A nanobody against maltose acetyltransferase, step by step

The target is maltose acetyltransferase from Corynebacterium, and the sequence used here may be just one domain of it. The site is a patch of neighbouring loops, and the binder is a nanobody (VHH) of 126 residues.

Target sequence: MIASAGWEIAHPIVVGKQAWLGAGVIVLPGVTIGERAVIGAGSVVTHDIPDDTIAYGNPARVIRTANPHTTYEL

Starting nanobody: QVQLQESGGGLVQAGGSLTLSCAVSGLTYTIKAMGWFRQAPGKEREFVAAINLKDGSTYYTDSVKGRFTISRDNAKNTVFLQMNSLKPEDTAVYYCAASGLSRYRVNTDERKYHYWGQGTQVTVSS

Here is the predicted structure of the unmutated complex.
């Protein structure tokens, strides 16, 4: 077990429940990725990604809301 | 695109009460949490209270606990801050804020709130 003594958390990264991160995603310090958010592979996440959204790119940007009833966000 | 509008600020004597309201319009289904922040003259903006819109959980900074109550209406498009037993130290501009993040439902870090109202002045006289 890696000991946590002396570990300093200045800007934690938080990943919400059921979030899906593609391969090779980089998340910067202090970023929160929302619950059920989807991050496209190879993305660089520099800002918070809201719940129930799909984001992609470098820097990652929200490209749509993952509303299960309607996805007209273009 | 979410828009927030505060109301209910004003002048009140110490020991008195005020209710602040925050009306939310636009893409309201994208909002997962609401909070109130305040900024006194010459001080940094500070967290006051928050409510998780999914489960109704509430959180307060220590200095207002027991005196302030955050709540929401039945339609869930208006959030309130009931302020009782007001003190001169509560004098500030009060801001309504909203977050698209529900994890940890409360963040005292204003950077986790992505939409902000214009602020409403609350002045408590002795």
């Amino acid at each position: 077990m890696i000991a946590s003594a002396g570990w300093e958390i200045a800007h934690p990264i938080v990943v919400g429940k059921q979030a899906w991160l593609g391969a090779g995603v980089i998340v910067l310090p202090g970023v929160t990725i929302g619950e059920r958010a989807v991050i496209g592979a190879g993305s660089v996440v520099t800002h918070d990604i809201p719940d129930d959204t799909i984001a992609y790119g470098n820097p990652a940007r929200v490209i749509r809301t993952a509303n299960p009833h309607t996805t007209y966000e273009l | 695109q979410v828009q927030l509008q505060e109301s209910g600020g004003g002048l009140v004597q110490a020991g008195g009460s005020l209710t602040l309201s925050c009306a939310v319009s636009g893409l309201t289904y994208t909002i997962k949490a609401m909070g109130w922040f305040r900024q006194a003259p010459g001080k940094e903006r500070e967290f006051v209270a928050a409510i998780n819109l999914k489960d109704g959980s509430t959180y307060y900074t220590d200095s207002v606990k027991g005196r302030f109550t955050i709540s929401r209406d039945n339609a869930k498009n208006t959030v309130f801050l009931q302020m009782n037993s007001l003190k001169p130290e509560d004098t500030a501009v009060y801001y309504c804020a909203a977050s698209g993040l529900s994890r940890y439902r409360v963040n005292t870090d204003e950077r986790k709130y992505h939409y902000w109202g214009q602020g409403t002045q609350v002045t408590v006289s002795s």

Numbering runs sequentially along each chain and follows no antibody scheme. All structures and outcomes here are model predictions, with no experiment behind them.

The target's loops span V14 to G16, G30 to R36 and D48 to D52, mixing small nonpolar patches with the acids E35, D48, D51 and D52. The starting binder meets them mostly through CDR3 residues between G100 and H114, with K32 in CDR1 and K54 in CDR2 also near the site. Each step makes substitutions in the best design so far, called the parent.

Modeling suggests that, with Y29→F/Y104→F/R111→L/K112→T, the binder loses affinity for the target. In the parent, K112 forms a salt bridge with target D48 and hydrogen-bonds to T32 and the G30 backbone, while the other replaced residues make glancing contact at most. Threonine is short and uncharged, so losing the lysine is the likeliest cause. The variant cannot be placed reliably on the target, however, so this is only an inference. The parent stays.

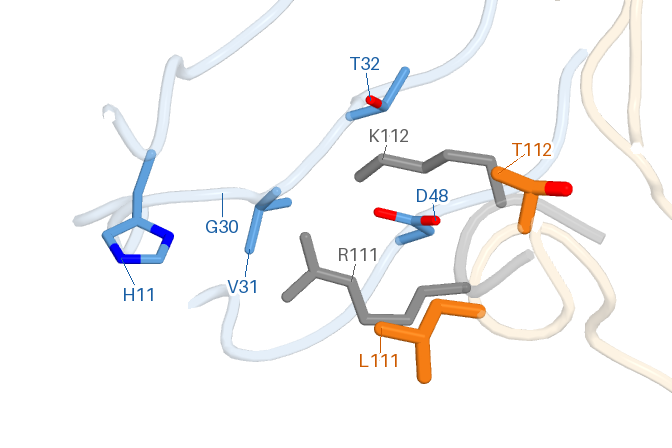
Binder K112→T and R111→L near target H11, G30, T32 and D48, with old side chains in gray, new ones in orange and target residues in blue. The close-ups each come from a single predicted structure, whose polar contacts are dashed; the text goes by what most predictions agree on, which may be fewer bonds.

Variant K32→R/L101→K has a predicted affinity far below the parent's. Binder K32 pairs with target D52, and L101 rests against target T32, D48 and P50. Arginine keeps the first position's charge, but lysine brings a charge to a spot where a nonpolar side chain fitted, which may be the greater disturbance. No dependable pose emerges to check this, and both substitutions are dropped.

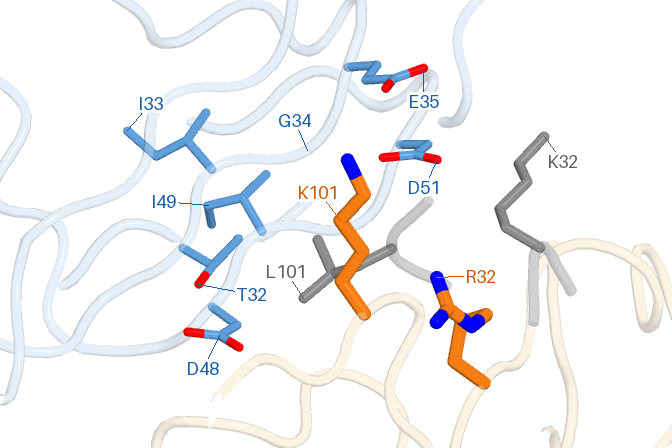
Binder L101→K and K32→R beside target T32, E35, D48 and D51.

The prediction for G100→D/L101→F is strongly affinity-reducing. The parent's G100 makes a backbone hydrogen bond with target D51. Aspartate there would bring negative charge toward an acidic loop, and phenylalanine may be too bulky for the space L101 fills. Either could explain why the model finds no convincing placement. The parent is kept.

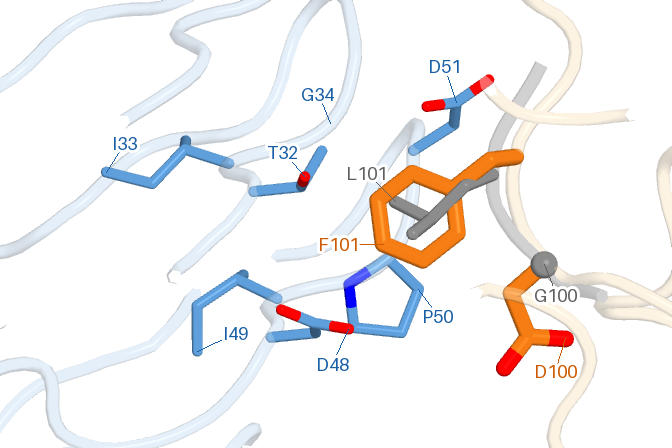
Binder L101→F and G100→D with target T32, D48, P50 and D51.

Here is what Y29→H/G100→D is predicted to do: it lowers affinity. Binder Y29 only grazes target T65 and N67, so it has little contact to lose. The binding mode is again uncertain, and the recurrence of D100 points toward repulsion from target D48 and D51, though the aspartate is not tested alone. Neither change is kept.

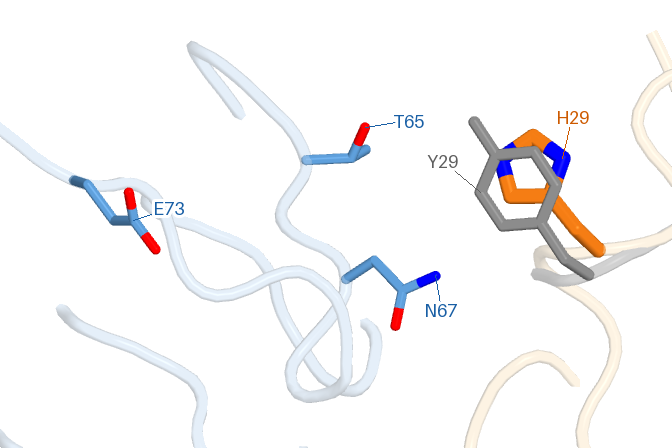
Binder Y29→H near target T65, N67 and E73.

Modeling indicates that L101→Q/R111→Q/K112→T/H114→K costs the binder a great deal of affinity. In the parent, L101, K112 and H114 all engage target D48, by packing, a salt bridge and a hydrogen bond respectively, and R111 brushes it. Changing them together plausibly releases that side of the interface, and the variant has no well-defined pose. The starting design remains the parent.

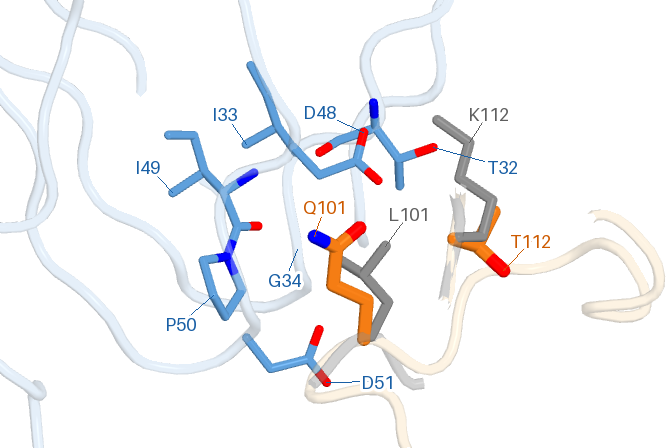
Binder L101→Q and K112→T, laid onto the parent's pose, near target T32, D48, P50 and D51.

Variant G100→Y/R103→I has a higher predicted affinity than the parent. Where glycine offered only a backbone bond to target D51, Y100 lies against D48 and P50 and hydrogen-bonds to the D48 backbone. I103 lacks the arginine's contact with target V14. The binder shifts, so that its Y29 reaches target P50 and T53, its K32 gains a salt bridge with D51, and its K54 leaves the like-charged R36, although L101 slips off P50. Covering the proline with a ring may help, but the credit belongs to the pair. This becomes the parent.

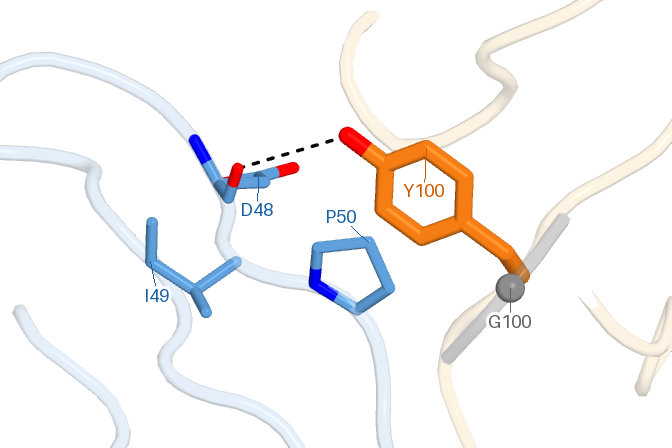
Binder G100→Y against target D48, I49 and P50.

The prediction for Y29→V/L101→G is roughly affinity-neutral. V29 keeps only target P50 from the tyrosine's broader footprint, and G101 trades packing on T32 and D48 for a backbone hydrogen bond to T32. The pose moves, bringing binder V24 and L27 against target Y72 to L74, which may compensate. Leucine at 101 therefore seems dispensable in this setting. With no gain, the parent stays.

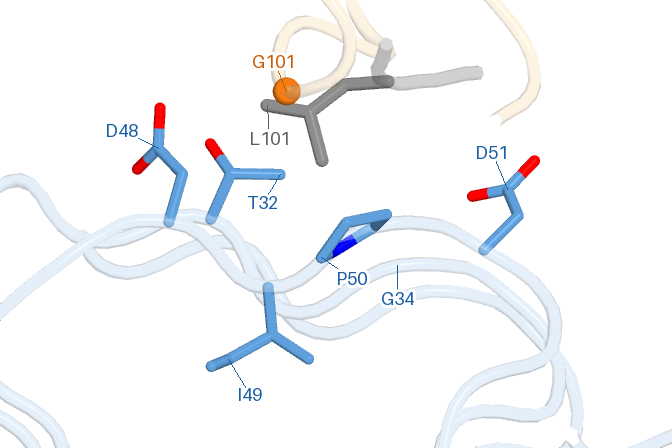
Binder L101→G beside target T32, D48, P50 and D51.

Here is the expected effect of Y29→N/Y100→T/L101→M/R111→K: it lowers affinity sharply. M101 packs much as leucine did, but N29 loses the tyrosine's contacts, T100 keeps target P50 while giving up D48, and K111 lacks the arginine's hydrogen bond to target H11. In the shifted pose, binder K32 loses its salt bridge with D51, H114 lets go of D48, and K54 returns toward R36. The damage looks cumulative, and the variant is set aside.

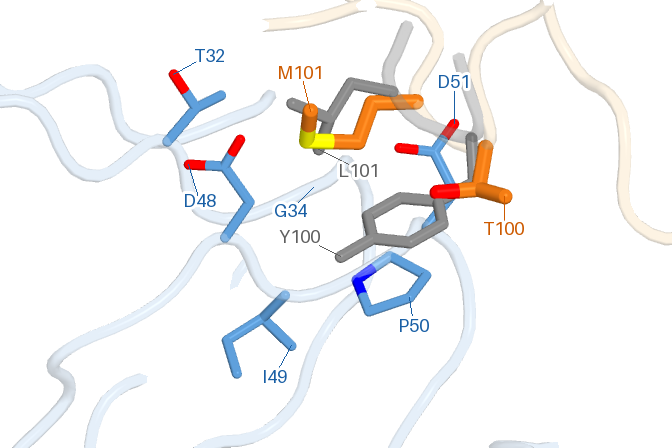
Binder L101→M and Y100→T with target T32, D48, P50 and D51.

Modeling suggests that Y100→L/T108→Y weakens binding. L100 still covers target P50 and makes a backbone bond with D51, but it lacks the tyrosine's contacts with D48. Position 108 stays clear of the target with either residue. Binder Y29 also leaves P50 and T53, K32 loses its D51 salt bridge, and K54 approaches R36. Much of what arrived with G100→Y/R103→I is thus undone, which may explain the decline. The parent is unchanged.

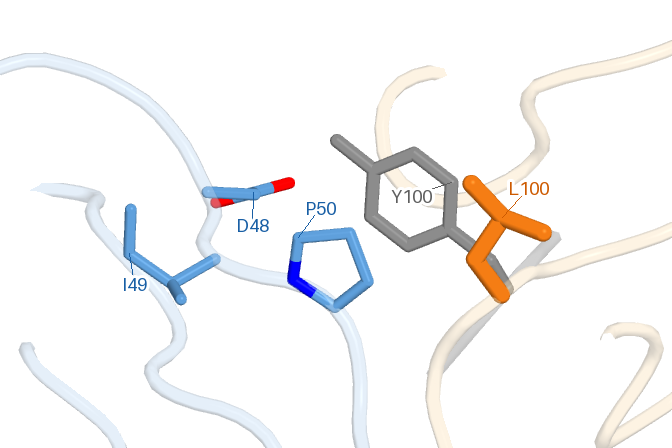
Binder Y100→L next to target D48, I49 and P50.

Variant Y29→E/S102→G falls below the parent in predicted affinity. E29 makes no lasting contact where tyrosine lay on target P50, T53, V62 and T65. G102 keeps the backbone bond to target D51 but loses the serine's side-chain bond to it and its contact with E35. As the binder shifts, its I103 gains G16 and E35 while its K32 loses the D51 salt bridge. Both substitutions remove contacts, so their shares cannot be separated, and neither is kept.

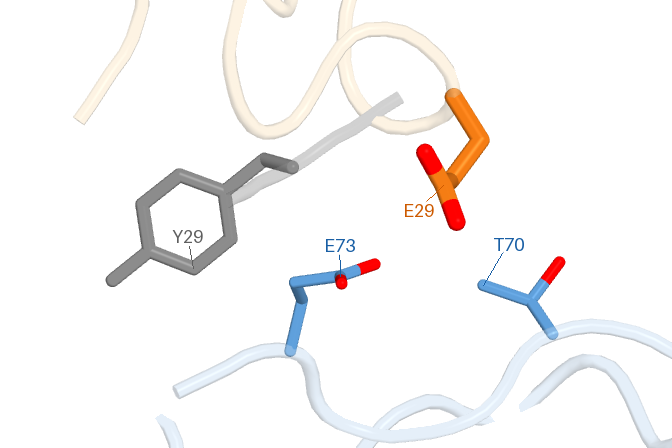
Binder Y29→E near target T70 and E73, with the old binder laid onto the new pose.

The prediction for Y104→D/N107→L is affinity-enhancing. Neither CDR3 position holds a steady contact with the target before or after, so direct contacts do not explain the gain. The substitutions may act through the shape of the loop, since the pose changes. Binder K54 now forms a salt bridge with target E35, Y100 reaches I49, V24 meets L74, and K32 moves away from R36, while Y29 leaves P50 and T53. Both substitutions are carried into the new parent.

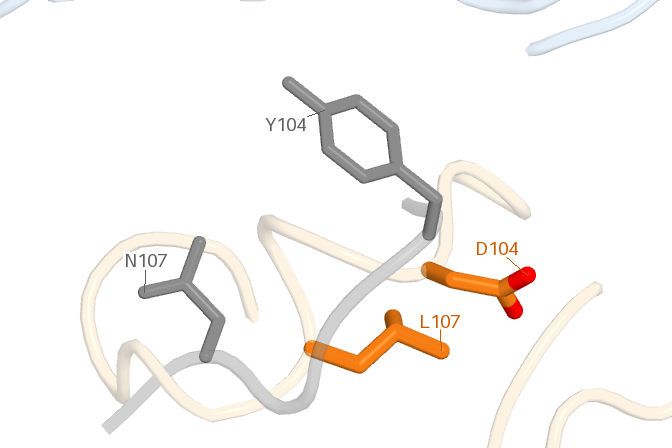
Binder Y104→D and N107→L, with no target residue close enough to be drawn.

Here is what the model expects of L53→W/Y100→K/R105→Y/K112→A: it lowers affinity greatly. In the parent, binder L53 touches target L74, R105 touches V14, Y100 spreads along D48 to D51, and K112 links G30, T32 and D48. Alanine can make none of the lysine's polar side-chain bonds, and a new lysine at 100 apparently does not make up for that. The model cannot settle on a pose, and the parent stands.

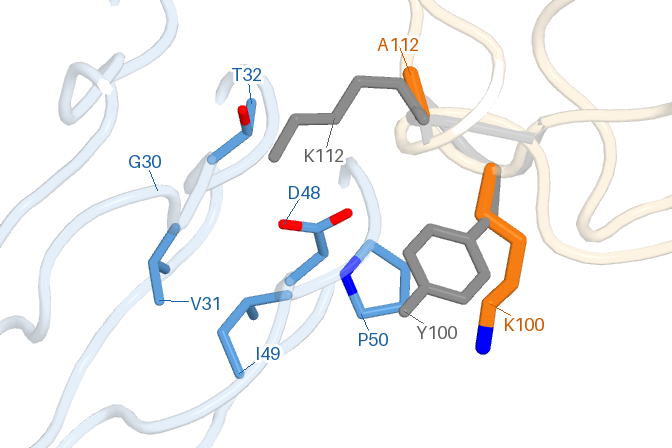
Binder Y100→K and K112→A, laid onto the parent's pose, near target G30, T32, D48 and P50.

Modeling suggests that, with K32→R/I103→H, the binder loses affinity. R32 preserves the salt bridge with target D52 but brings its charge close to R36. H103 touches only V14, whereas the branched, nonpolar isoleucine also fitted against G16 and E35, and binder Y100 loses I49. Poorer packing and added repulsion may both contribute, so the parent keeps K32 and I103.

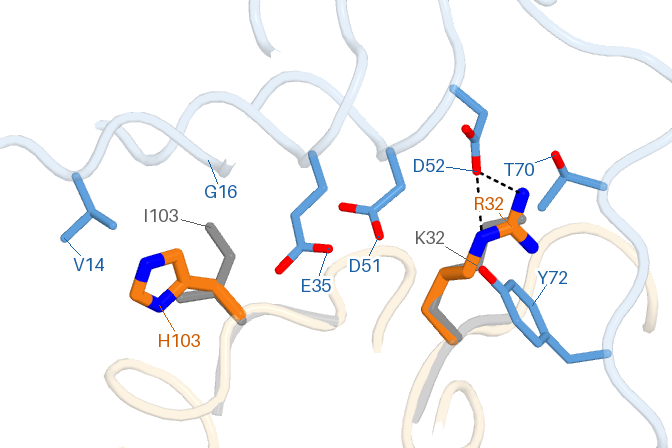
Binder I103→H and K32→R among target V14, G16, E35, D51 and D52.

Variant L53→D/K54→S/S102→G/R105→S about matches the parent in predicted affinity. Binder positions 53, 54 and 105 give up target L74, the E35 salt bridge and V14 respectively, and G102 retains only its backbone bond to D51. Other binder contacts with L74 vanish too, and nothing favorable appears in exchange. The contacts do not explain the tie, though it suggests that none of these side chains is essential here. The parent stays.

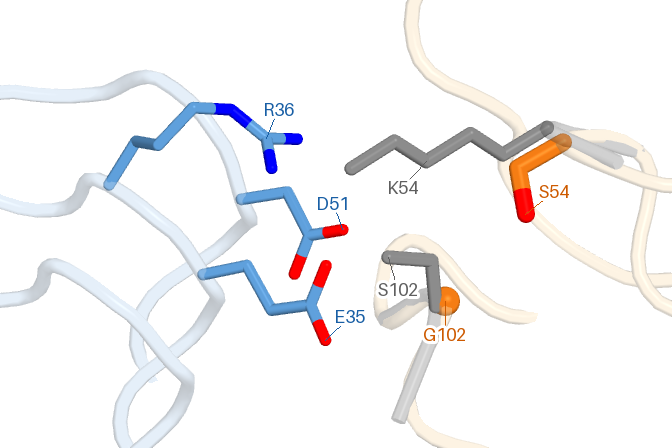
Binder S102→G and K54→S near target E35, R36 and D51.

The prediction for L53→V/L101→R/I103→R/K112→H is severely affinity-reducing. Long, charged side chains replace L101, which packed on target T32 and D48, and I103, which packed on V14, G16 and E35. Histidine at 112 is shorter than lysine and mostly neutral, making it a poor partner for D48. No trustworthy pose results, so adding arginines evidently does not suffice, even on an acidic site. The variant is discarded.

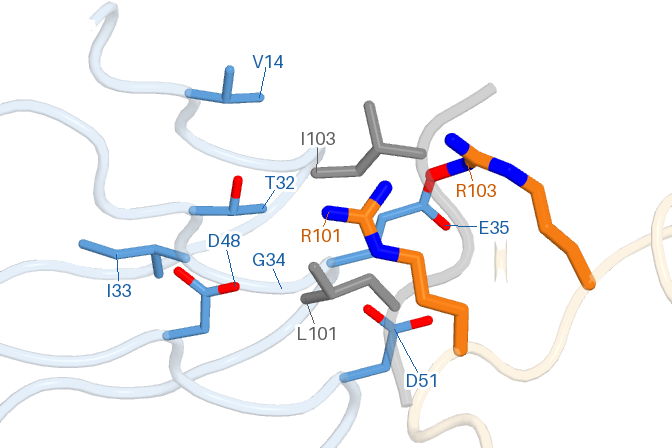
Binder L101→R and I103→R by target V14, T32, E35, D48 and D51.

Here is what L53→Y/Y100→L/R111→N/H114→K is predicted to do: it raises affinity. Y53 and other binder residues leave target L74, L100 keeps P50 and the D51 backbone bond but drops D48 and I49, N111 merely skims D48, and K114 loses histidine's hydrogen bond to it. A smaller set of contacts does not account for the gain. Y100→L and H114→K each appeared earlier in variants that fared worse, so their value may depend on the surrounding sequence. All four pass into the new parent.

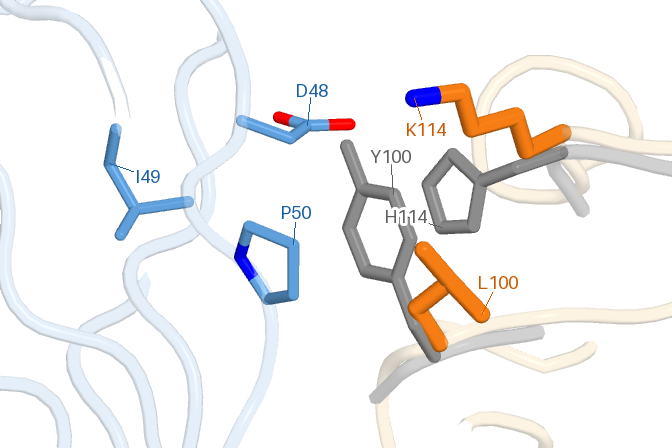
Binder Y100→L and H114→K near target D48, I49 and P50.

Modeling indicates that K32→Y/L101→Y/S102→Q/I103→T strips away much of the binder's affinity. Binder K32 supplied the charge opposite target D52, while residues 101 to 103 lay across T32, P50, D51, E35 and V14. The larger tyrosine and glutamine may crowd this stretch of CDR3, and threonine offers less nonpolar surface than isoleucine. The placement becomes too uncertain to tell, and the parent is retained.

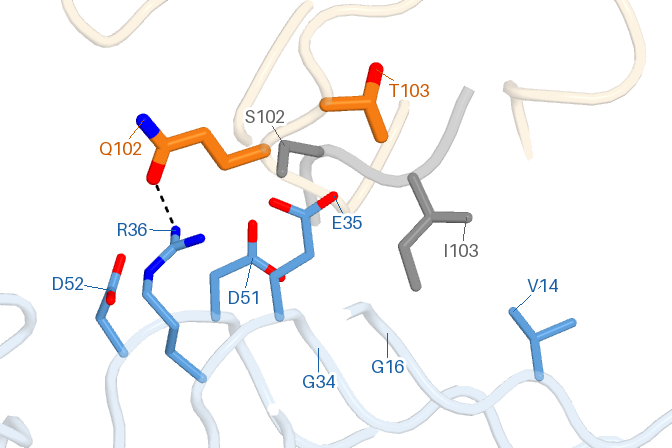
Binder S102→Q and I103→T with target V14, G16, E35, D51 and D52.

Variant L100→D/S102→D/V106→I/K112→G drops far below the parent in predicted affinity. Aspartates take positions that hydrogen-bonded to target D51 and, in the case of 102, to E35, while glycine removes the lysine paired with D48. V106→I is a mild change beside target V14. Setting acid against acid while deleting a salt bridge probably explains the lack of a credible pose. None of these is kept.

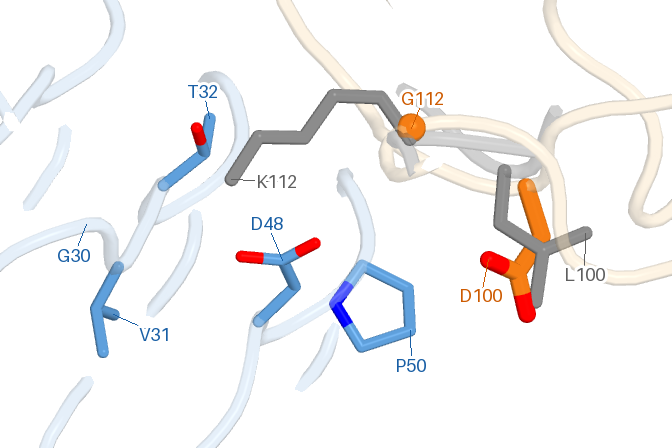
Binder K112→G and L100→D, laid onto the parent's pose, near target G30, T32, D48 and P50.

The prediction for K32→Y/S102→A is strongly affinity-reducing. Y32 still packs on target D51 but replaces the salt bridge to D52 with a neutral hydrogen bond. A102 keeps the backbone bond to D51 and loses the hydroxyl's bonds to E35 and D51. Glycine at 102 was tolerated in one earlier combination, so the missing charge at 32 is the stronger suspect, although the pair is not separated. The parent stays.

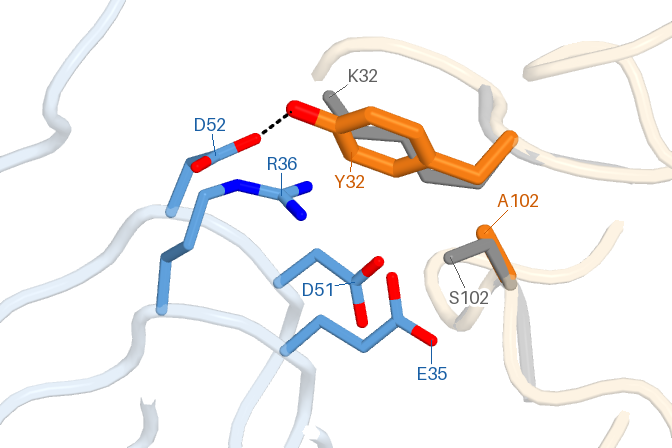
Binder K32→Y and S102→A facing target E35, R36, D51 and D52.

The best design overall is that parent, which differs from the start by L53→Y/G100→L/R103→I/Y104→D/N107→L/R111→N/H114→K. Its predicted affinity is far higher than the starting nanobody's, and its interface is modeled with confidence.

Final nanobody: QVQLQESGGGLVQAGGSLTLSCAVSGLTYTIKAMGWFRQAPGKEREFVAAINYKDGSTYYTDSVKGRFTISRDNAKNTVFLQMNSLKPEDTAVYYCAASLLSIDRVLTDENKYKYWGQGTQVTVSS

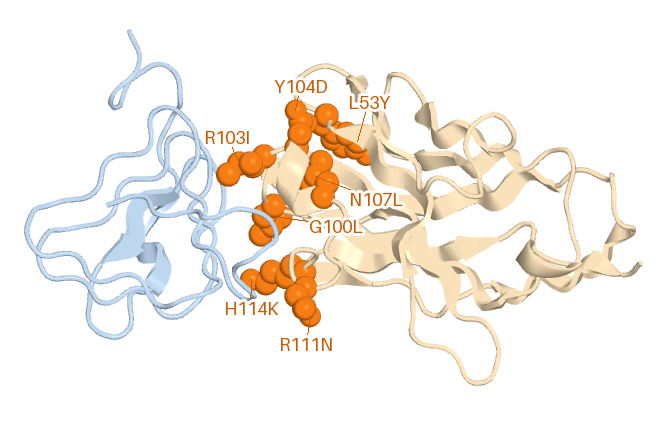
The whole final complex, with the target in pale blue, the binder in pale orange and the side chains that differ from the start as orange spheres.

For this target, the predictions favor lysines placed against particular acids. Binder K112 pairs with target D48 and bonds to G30 and T32, and binder K32 pairs with target D52. Every variant replacing either one fares worse, though always alongside other substitutions. Binder K54 adds a salt bridge with target E35 that appears more expendable.

Between these lysines, the predictions favor a close-fitting, uncharged stretch of CDR3. Position 100 takes leucine or tyrosine over target P50, depending on context, with its backbone bonded to D51. Leucine suits 101, against T32, D48 and P50, although glycine can be tolerated. A small residue suits 102, preferably serine for its bonds to E35 and D51, and isoleucine suits 103, against V14, G16 and E35. Binder R105 and V106 also rest on V14, and D104 and L107 are worth keeping as a pair despite lying off the interface.

The predictions argue against acids at binder positions 100 and 102, charged or aromatic side chains at 101, and any loss of the lysines at 32 and 112. Since no substitution was tried alone, each of these preferences is an inference from combinations.